Scientist: How does a minibinder grip a surface where greasy side chains lie among polar groups and exposed backbone? It has to cover the former without burying the latter unpaired. Our target is the CRISPR-associated endoribonuclease Cas2 from Desulfurobacteriaceae.

The target sequence: MFYVITYDISDDKIRNKLMKLLKNYGRRVQFSCFEVDLTEKELETLKEKIESLIDSSTDKVYIFPVSNYVINDIVKLGIKEKQNESYIL

The starting binder: GDDDIEAEASLALMADGKSLLAIVSFRNVPDDPRERRRVARKYARKMRKLFEKYKDKLGIESMYVIFQFENSPEILIYKISDDGIKFLSS

Colleague: All structures and binding effects here are computed, and none has been tested experimentally. Each trial mutates the template, meaning the best design so far, and is compared with it.

Scientist: What does A9->L do in the binder's first strand?

Colleague: The ranking hardly moves. A9 has a backbone hydrogen bond with target V75, while leucine finds no steady partner. The template stays.

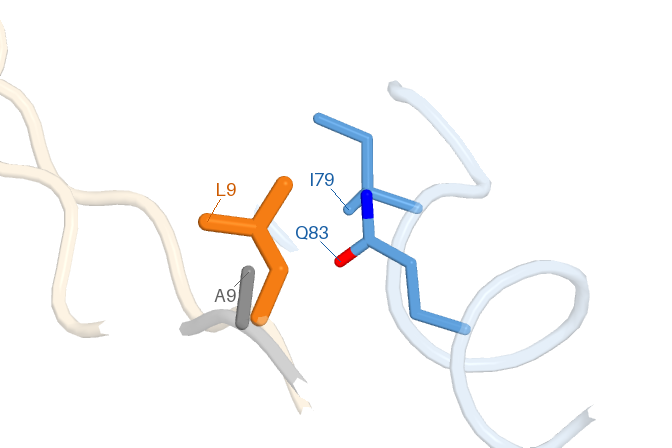
A9->L near target I79 and Q83, with the old side chain gray, the new one orange and target residues blue. Dashes in these pictures mark polar contacts in a single prediction; the text goes by what most predictions agree on, which may be fewer bonds.

Scientist: And A9->L with L13->Y, along the same strand?

Colleague: Predicted binding is essentially unchanged, so neither is kept. L9 trades the V75 bond for packing on target Y87. Binder Y13 retains backbone pairing with target S67 but loses another hydrogen bond to it.

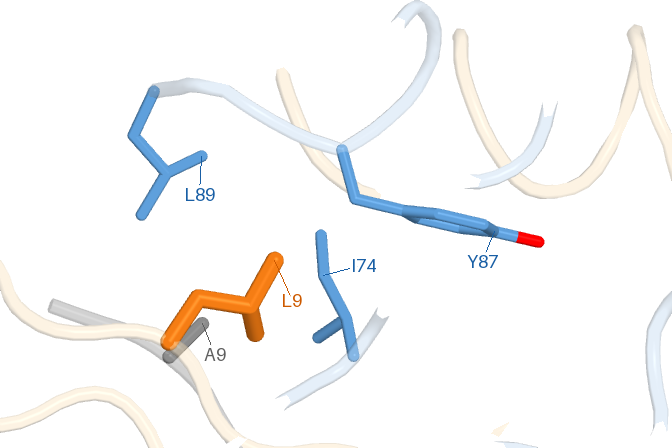
A9->L with target I74, Y87 and L89.

Scientist: What about A12->M in the first strand and Q68->D in the third?

Colleague: That ranks far higher and becomes the template. Alanine touches target V66, and the longer methionine also reaches V4. Aspartate gives up glutamine's hydrogen bond to target T6 but still bonds to the backbone of F31 and S32. A carboxylate plausibly suits backbone amides, though this trial cannot divide the credit.

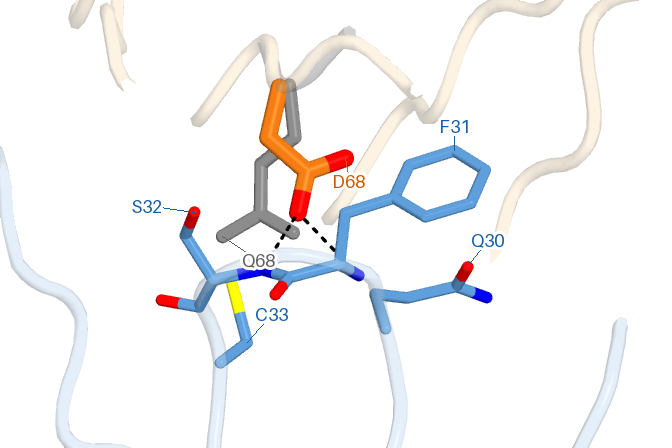
Q68->D with target Q30, F31, S32 and C33.

Scientist: Next, M14->G in a loop and S25->T in the second strand?

Colleague: They are predicted to impair binding greatly and are dropped. Methionine covers target F64, whereas glycine only grazes the neighboring residues. Threonine keeps serine's hydrogen bond to target Q30 but no longer packs against it. The uncovered ring is a likely cost, although either mutation could contribute.

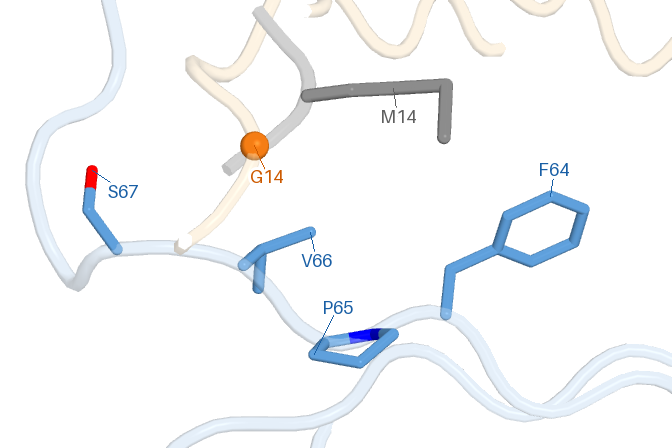
M14->G with target F64, P65, V66 and S67.

Scientist: How do Y54->F in the helix and F69->L in the third strand fare?

Colleague: Lower, so the template stands. Binder position 54 has no steady contact either way, and 69 just brushes target F31. Binder S89 loses its hold on target Y62, but the mutated residues' own contacts don't explain the result.

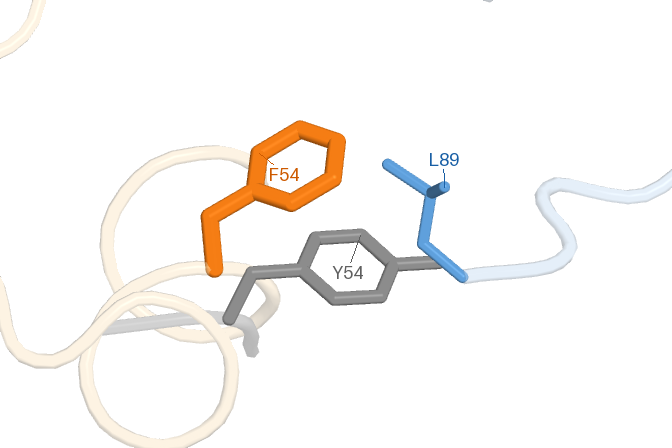
Y54->F near target L89.

Scientist: Suppose we combine I23->F in the second strand with I75->M in a loop?

Colleague: The design ranks far lower and is set aside. Phenylalanine adds target V4 and T6 to isoleucine's contacts with Q30 and C33. Methionine loses packing on target Y7 and a backbone hydrogen bond to D8. The pose shifts, perhaps because the new shapes fit this sheet poorly.

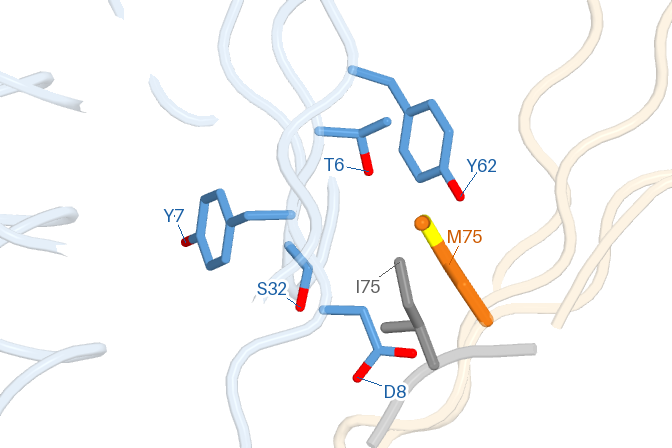
I75->M with target T6, Y7, D8, S32 and Y62.

Scientist: What happens with M12->A alone?

Colleague: Reverting is predicted to impair binding. Alanine still touches target V66 but cannot reach V4. This suggests that methionine's hydrophobic reach supplies some of the earlier gain, and M12 stays.

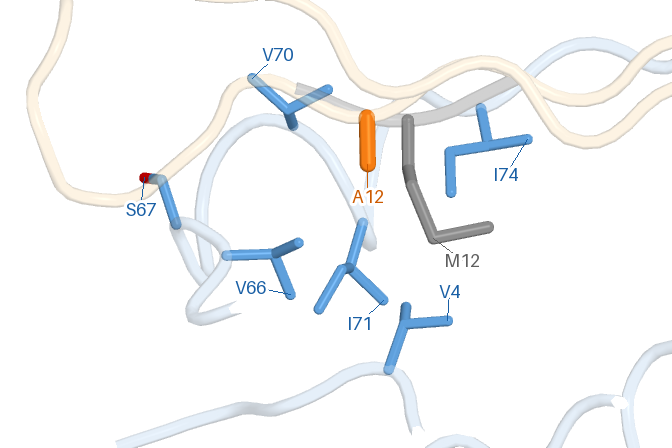
M12->A with target V4, V66 and nearby residues.

Scientist: And S25->R with L58->F in the helix?

Colleague: The pair ranks much lower and is discarded. Arginine packs on target Q30 and F31 without serine's hydrogen bond to Q30. F58 gains a contact with target I71, while binder M12 loses V4 and I23 loses C33. A long side chain at 25 may disturb the fit, but it isn't tested alone.

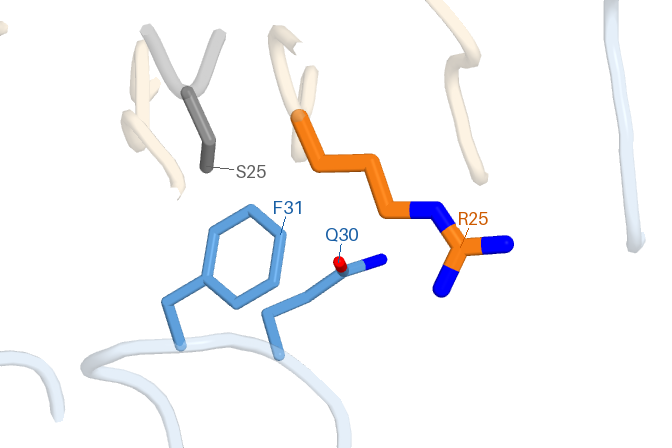
S25->R with target Q30 and F31.

Scientist: What does S89->H do in the binder's last strand?

Colleague: It is predicted to improve binding and joins the template. Serine hydrogen-bonds to target Y62. Histidine keeps that bond, adds one to D8, and packs against D8, K60 and Y62. Its ring can both donate and accept hydrogen bonds, which probably suits this polar cluster.

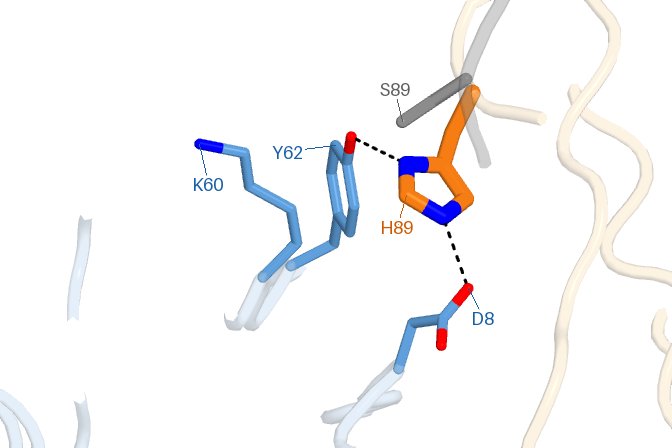
S89->H with target D8, K60 and Y62.

Scientist: What about L11->V and I77->V, in the first and fourth strands?

Colleague: Together they rank lower, and both are dropped. L11 packs on target I71 and pairs with its backbone, whereas V11 packs on I74 instead. Binder V77 keeps target Y62 but loses F64. The shorter side chains may simply lack the reach.

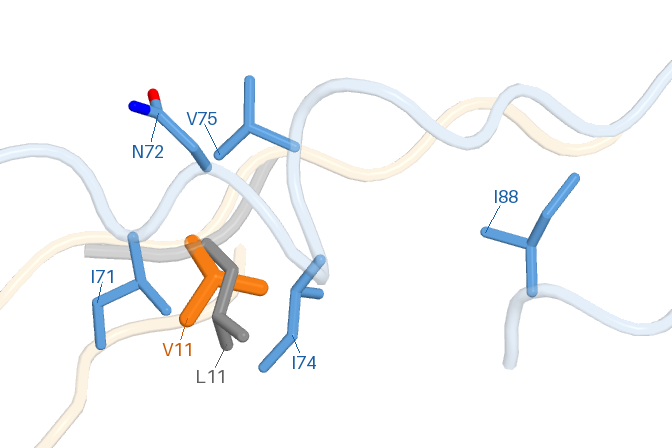
L11->V with target I71, N72, I74, V75 and I88.

Scientist: How does A9->L behave on this template?

Colleague: Here it ranks lower, so alanine stays. Leucine packs on target V75, which alanine only skims, but binder I23 loses target V4. Bulk in one place may cost fit in another.

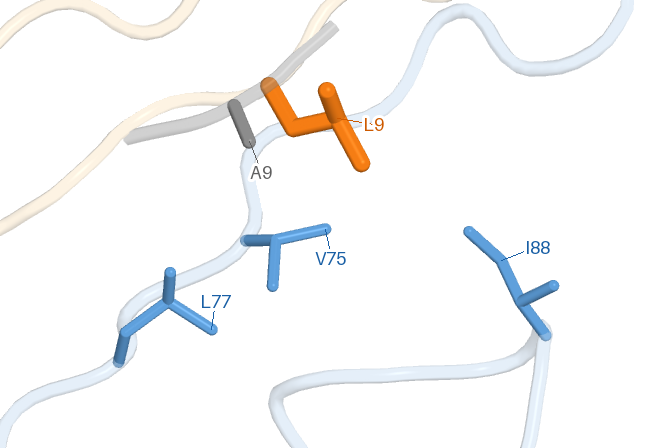
A9->L with target V75, L77 and I88.

Scientist: And L21->F in the second strand with F69->H?

Colleague: Predicted binding is sharply impaired, and the template holds. Binder position 21 still packs on target V4 and F64, and 69 still grazes F31. Binder I23 loses V4 and Y43 loses I79. Crowding is possible, but the contacts give no clear cause.

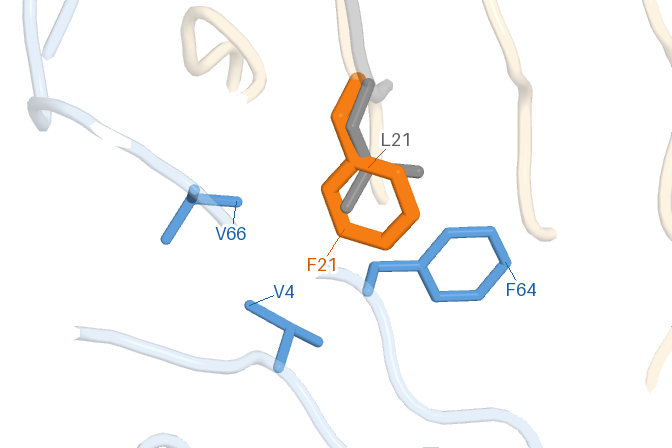
L21->F with target V4, F64 and V66.

Scientist: What if A9->L comes with D68->E?

Colleague: That ranks far lower and isn't kept. L9 packs on target I79. Glutamate retains the bonds to the target's F31 and S32 backbone and adds packing on Q30, but the pose shifts. Its extra length may displace the binder, though A9->L already costs something alone here.

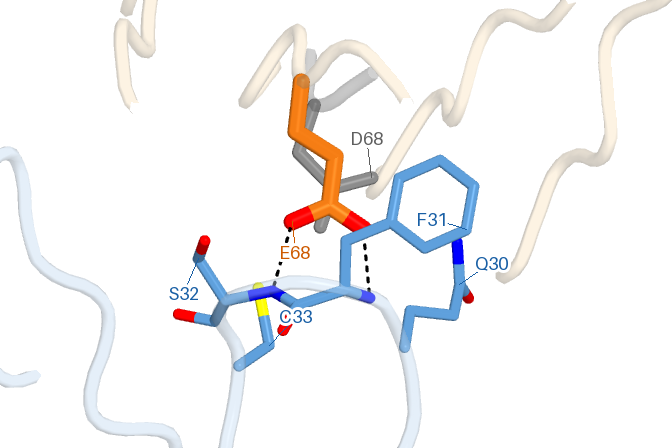
D68->E with target Q30, F31, S32 and C33.

Scientist: Next, Y64->W in the third strand and E70->T in the following loop?

Colleague: Both are dropped, as the design ranks far lower. They keep their respective target partners, F64 and F31. However, binder I77 loses F64, and I75 loses its backbone bond to target D8. Tryptophan might crowd its neighbors, but threonine could also matter.

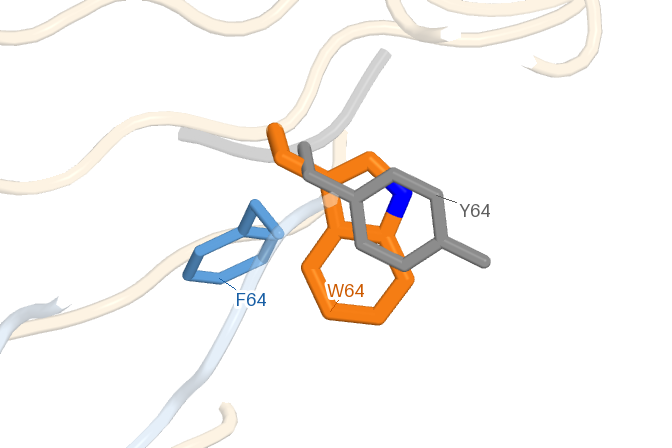
Y64->W with target F64.

Scientist: What comes of Y54->L with the loop mutation E74->H?

Colleague: This ranks higher and becomes the template. Binder L54 goes no further than brushing target L89. E74 scarcely touches target D8, while histidine packs against it and hydrogen-bonds to it. Replacing an acid near another acid with a donor is a plausible explanation, though the mutations aren't separated.

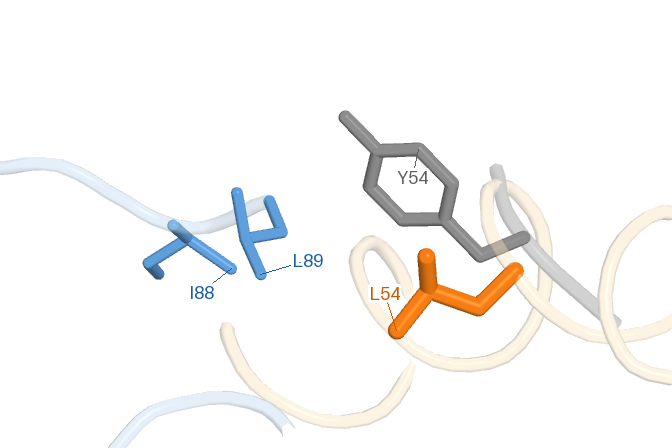
Y54->L near target I88 and L89.

Scientist: And L13->Y with I77->L?

Colleague: There is no appreciable change in rank, so the template stays. Y13 shifts its backbone pairing from target S67 and Y69 to S67 and N68, and packs on N68 and V70. Leucine at binder position 77 covers target Y62 and F64, as isoleucine does.

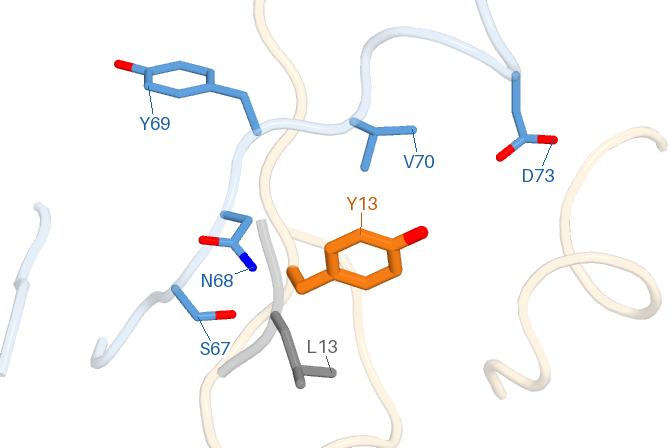
L13->Y with target S67, N68, Y69, V70 and D73.

Scientist: What about E70->I by itself?

Colleague: It is predicted to impair binding, so glutamate remains. Both side chains pack on target F31, leaving the drop unexplained by contacts. A greasier residue beside an aromatic ring is no guarantee of a gain.

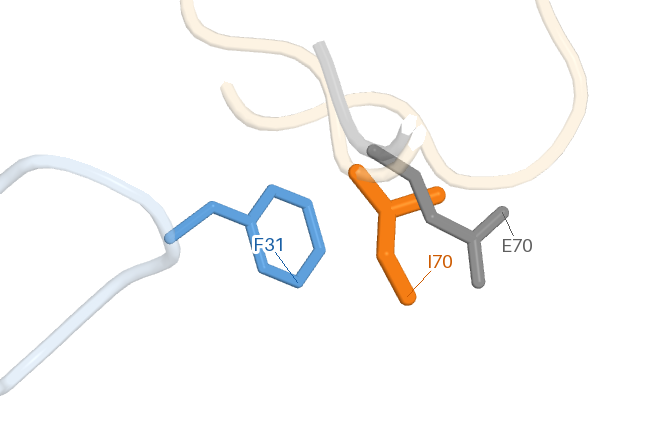
E70->I with target F31.

Scientist: How about D3->S, near the binder's start, with A9->L?

Colleague: The ranking stays about level, and neither is adopted. Serine removes a like-charge approach to target E81. L9 exchanges the backbone bond with target V75 and packing on L77 for contact with L89. The effects may be small or may cancel.

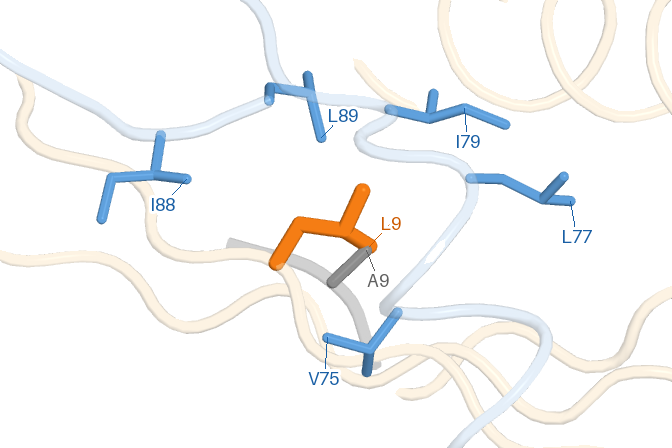
A9->L with target V75, L77, I79, I88 and L89.

Scientist: And F51->L in the helix?

Colleague: It ranks about the same, leaving the template unchanged. Neither side chain steadily touches the target. Binder M12 loses target V66 and Y43 loses L77, without an evident penalty.

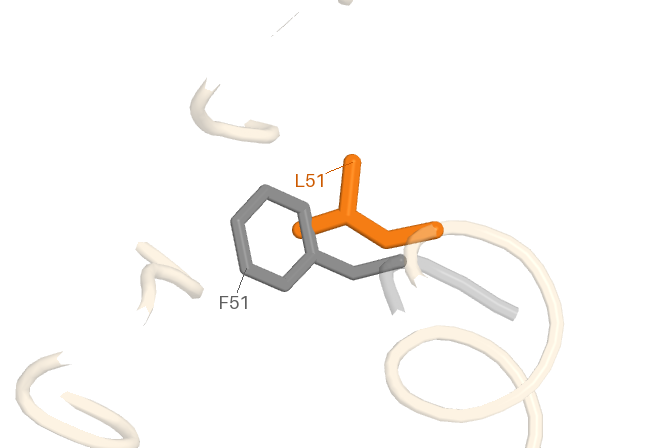
F51->L, with no target residue close enough to be drawn.

Scientist: Which design comes out best overall?

Colleague: The one carrying A12->M, Y54->L, Q68->D, E74->H and S89->H. It ranks far higher than the start, with a confidently predicted interface.

Its sequence: GDDDIEAEASLMLMADGKSLLAIVSFRNVPDDPRERRRVARKYARKMRKLFEKLKDKLGIESMYVIFDFENSPHILIYKISDDGIKFLHS

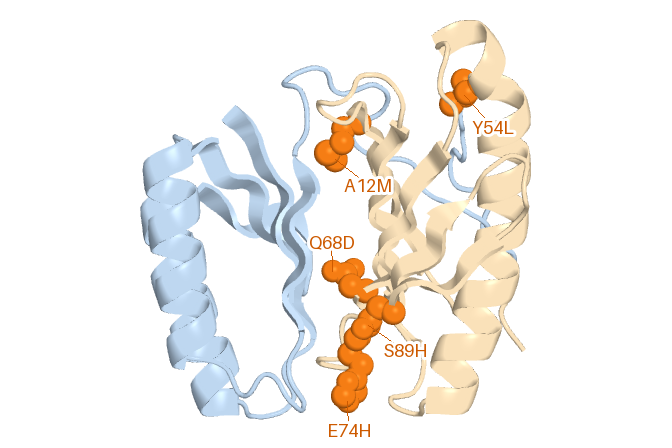
The final complex, with the target pale blue, the binder pale orange and side chains that differ from the start as orange spheres.

Scientist: So what does this target want from a binder?

Colleague: The predictions favor a first strand that pairs with the target's backbone, through binder A7, A9, L11 and L13, with A15 continuing the pairing. They favor hydrophobic cover over target V4, C33, F64 and V66, supplied by binder M12, M14, L21, I23, Y64, I66 and I77.

At the polar sites, the favored designs place a small hydrogen-bonding serine at binder position 25 against target Q30, and a short acid at 68 against the F31 and S32 backbone. Around target D8, they use histidines at 74 and 89, with I75 packing alongside.

The predictions argue against alanine at binder position 12 and isoleucine at 70, and leucine at 9 never brings a gain. With less certainty, since these mutations come in pairs, they discourage shrinking 11, 14 or 77 and enlarging 21, 23, 25, 64 or 68. Extra bulk seems useful where it reaches a suitable partner without unsettling the surrounding fit.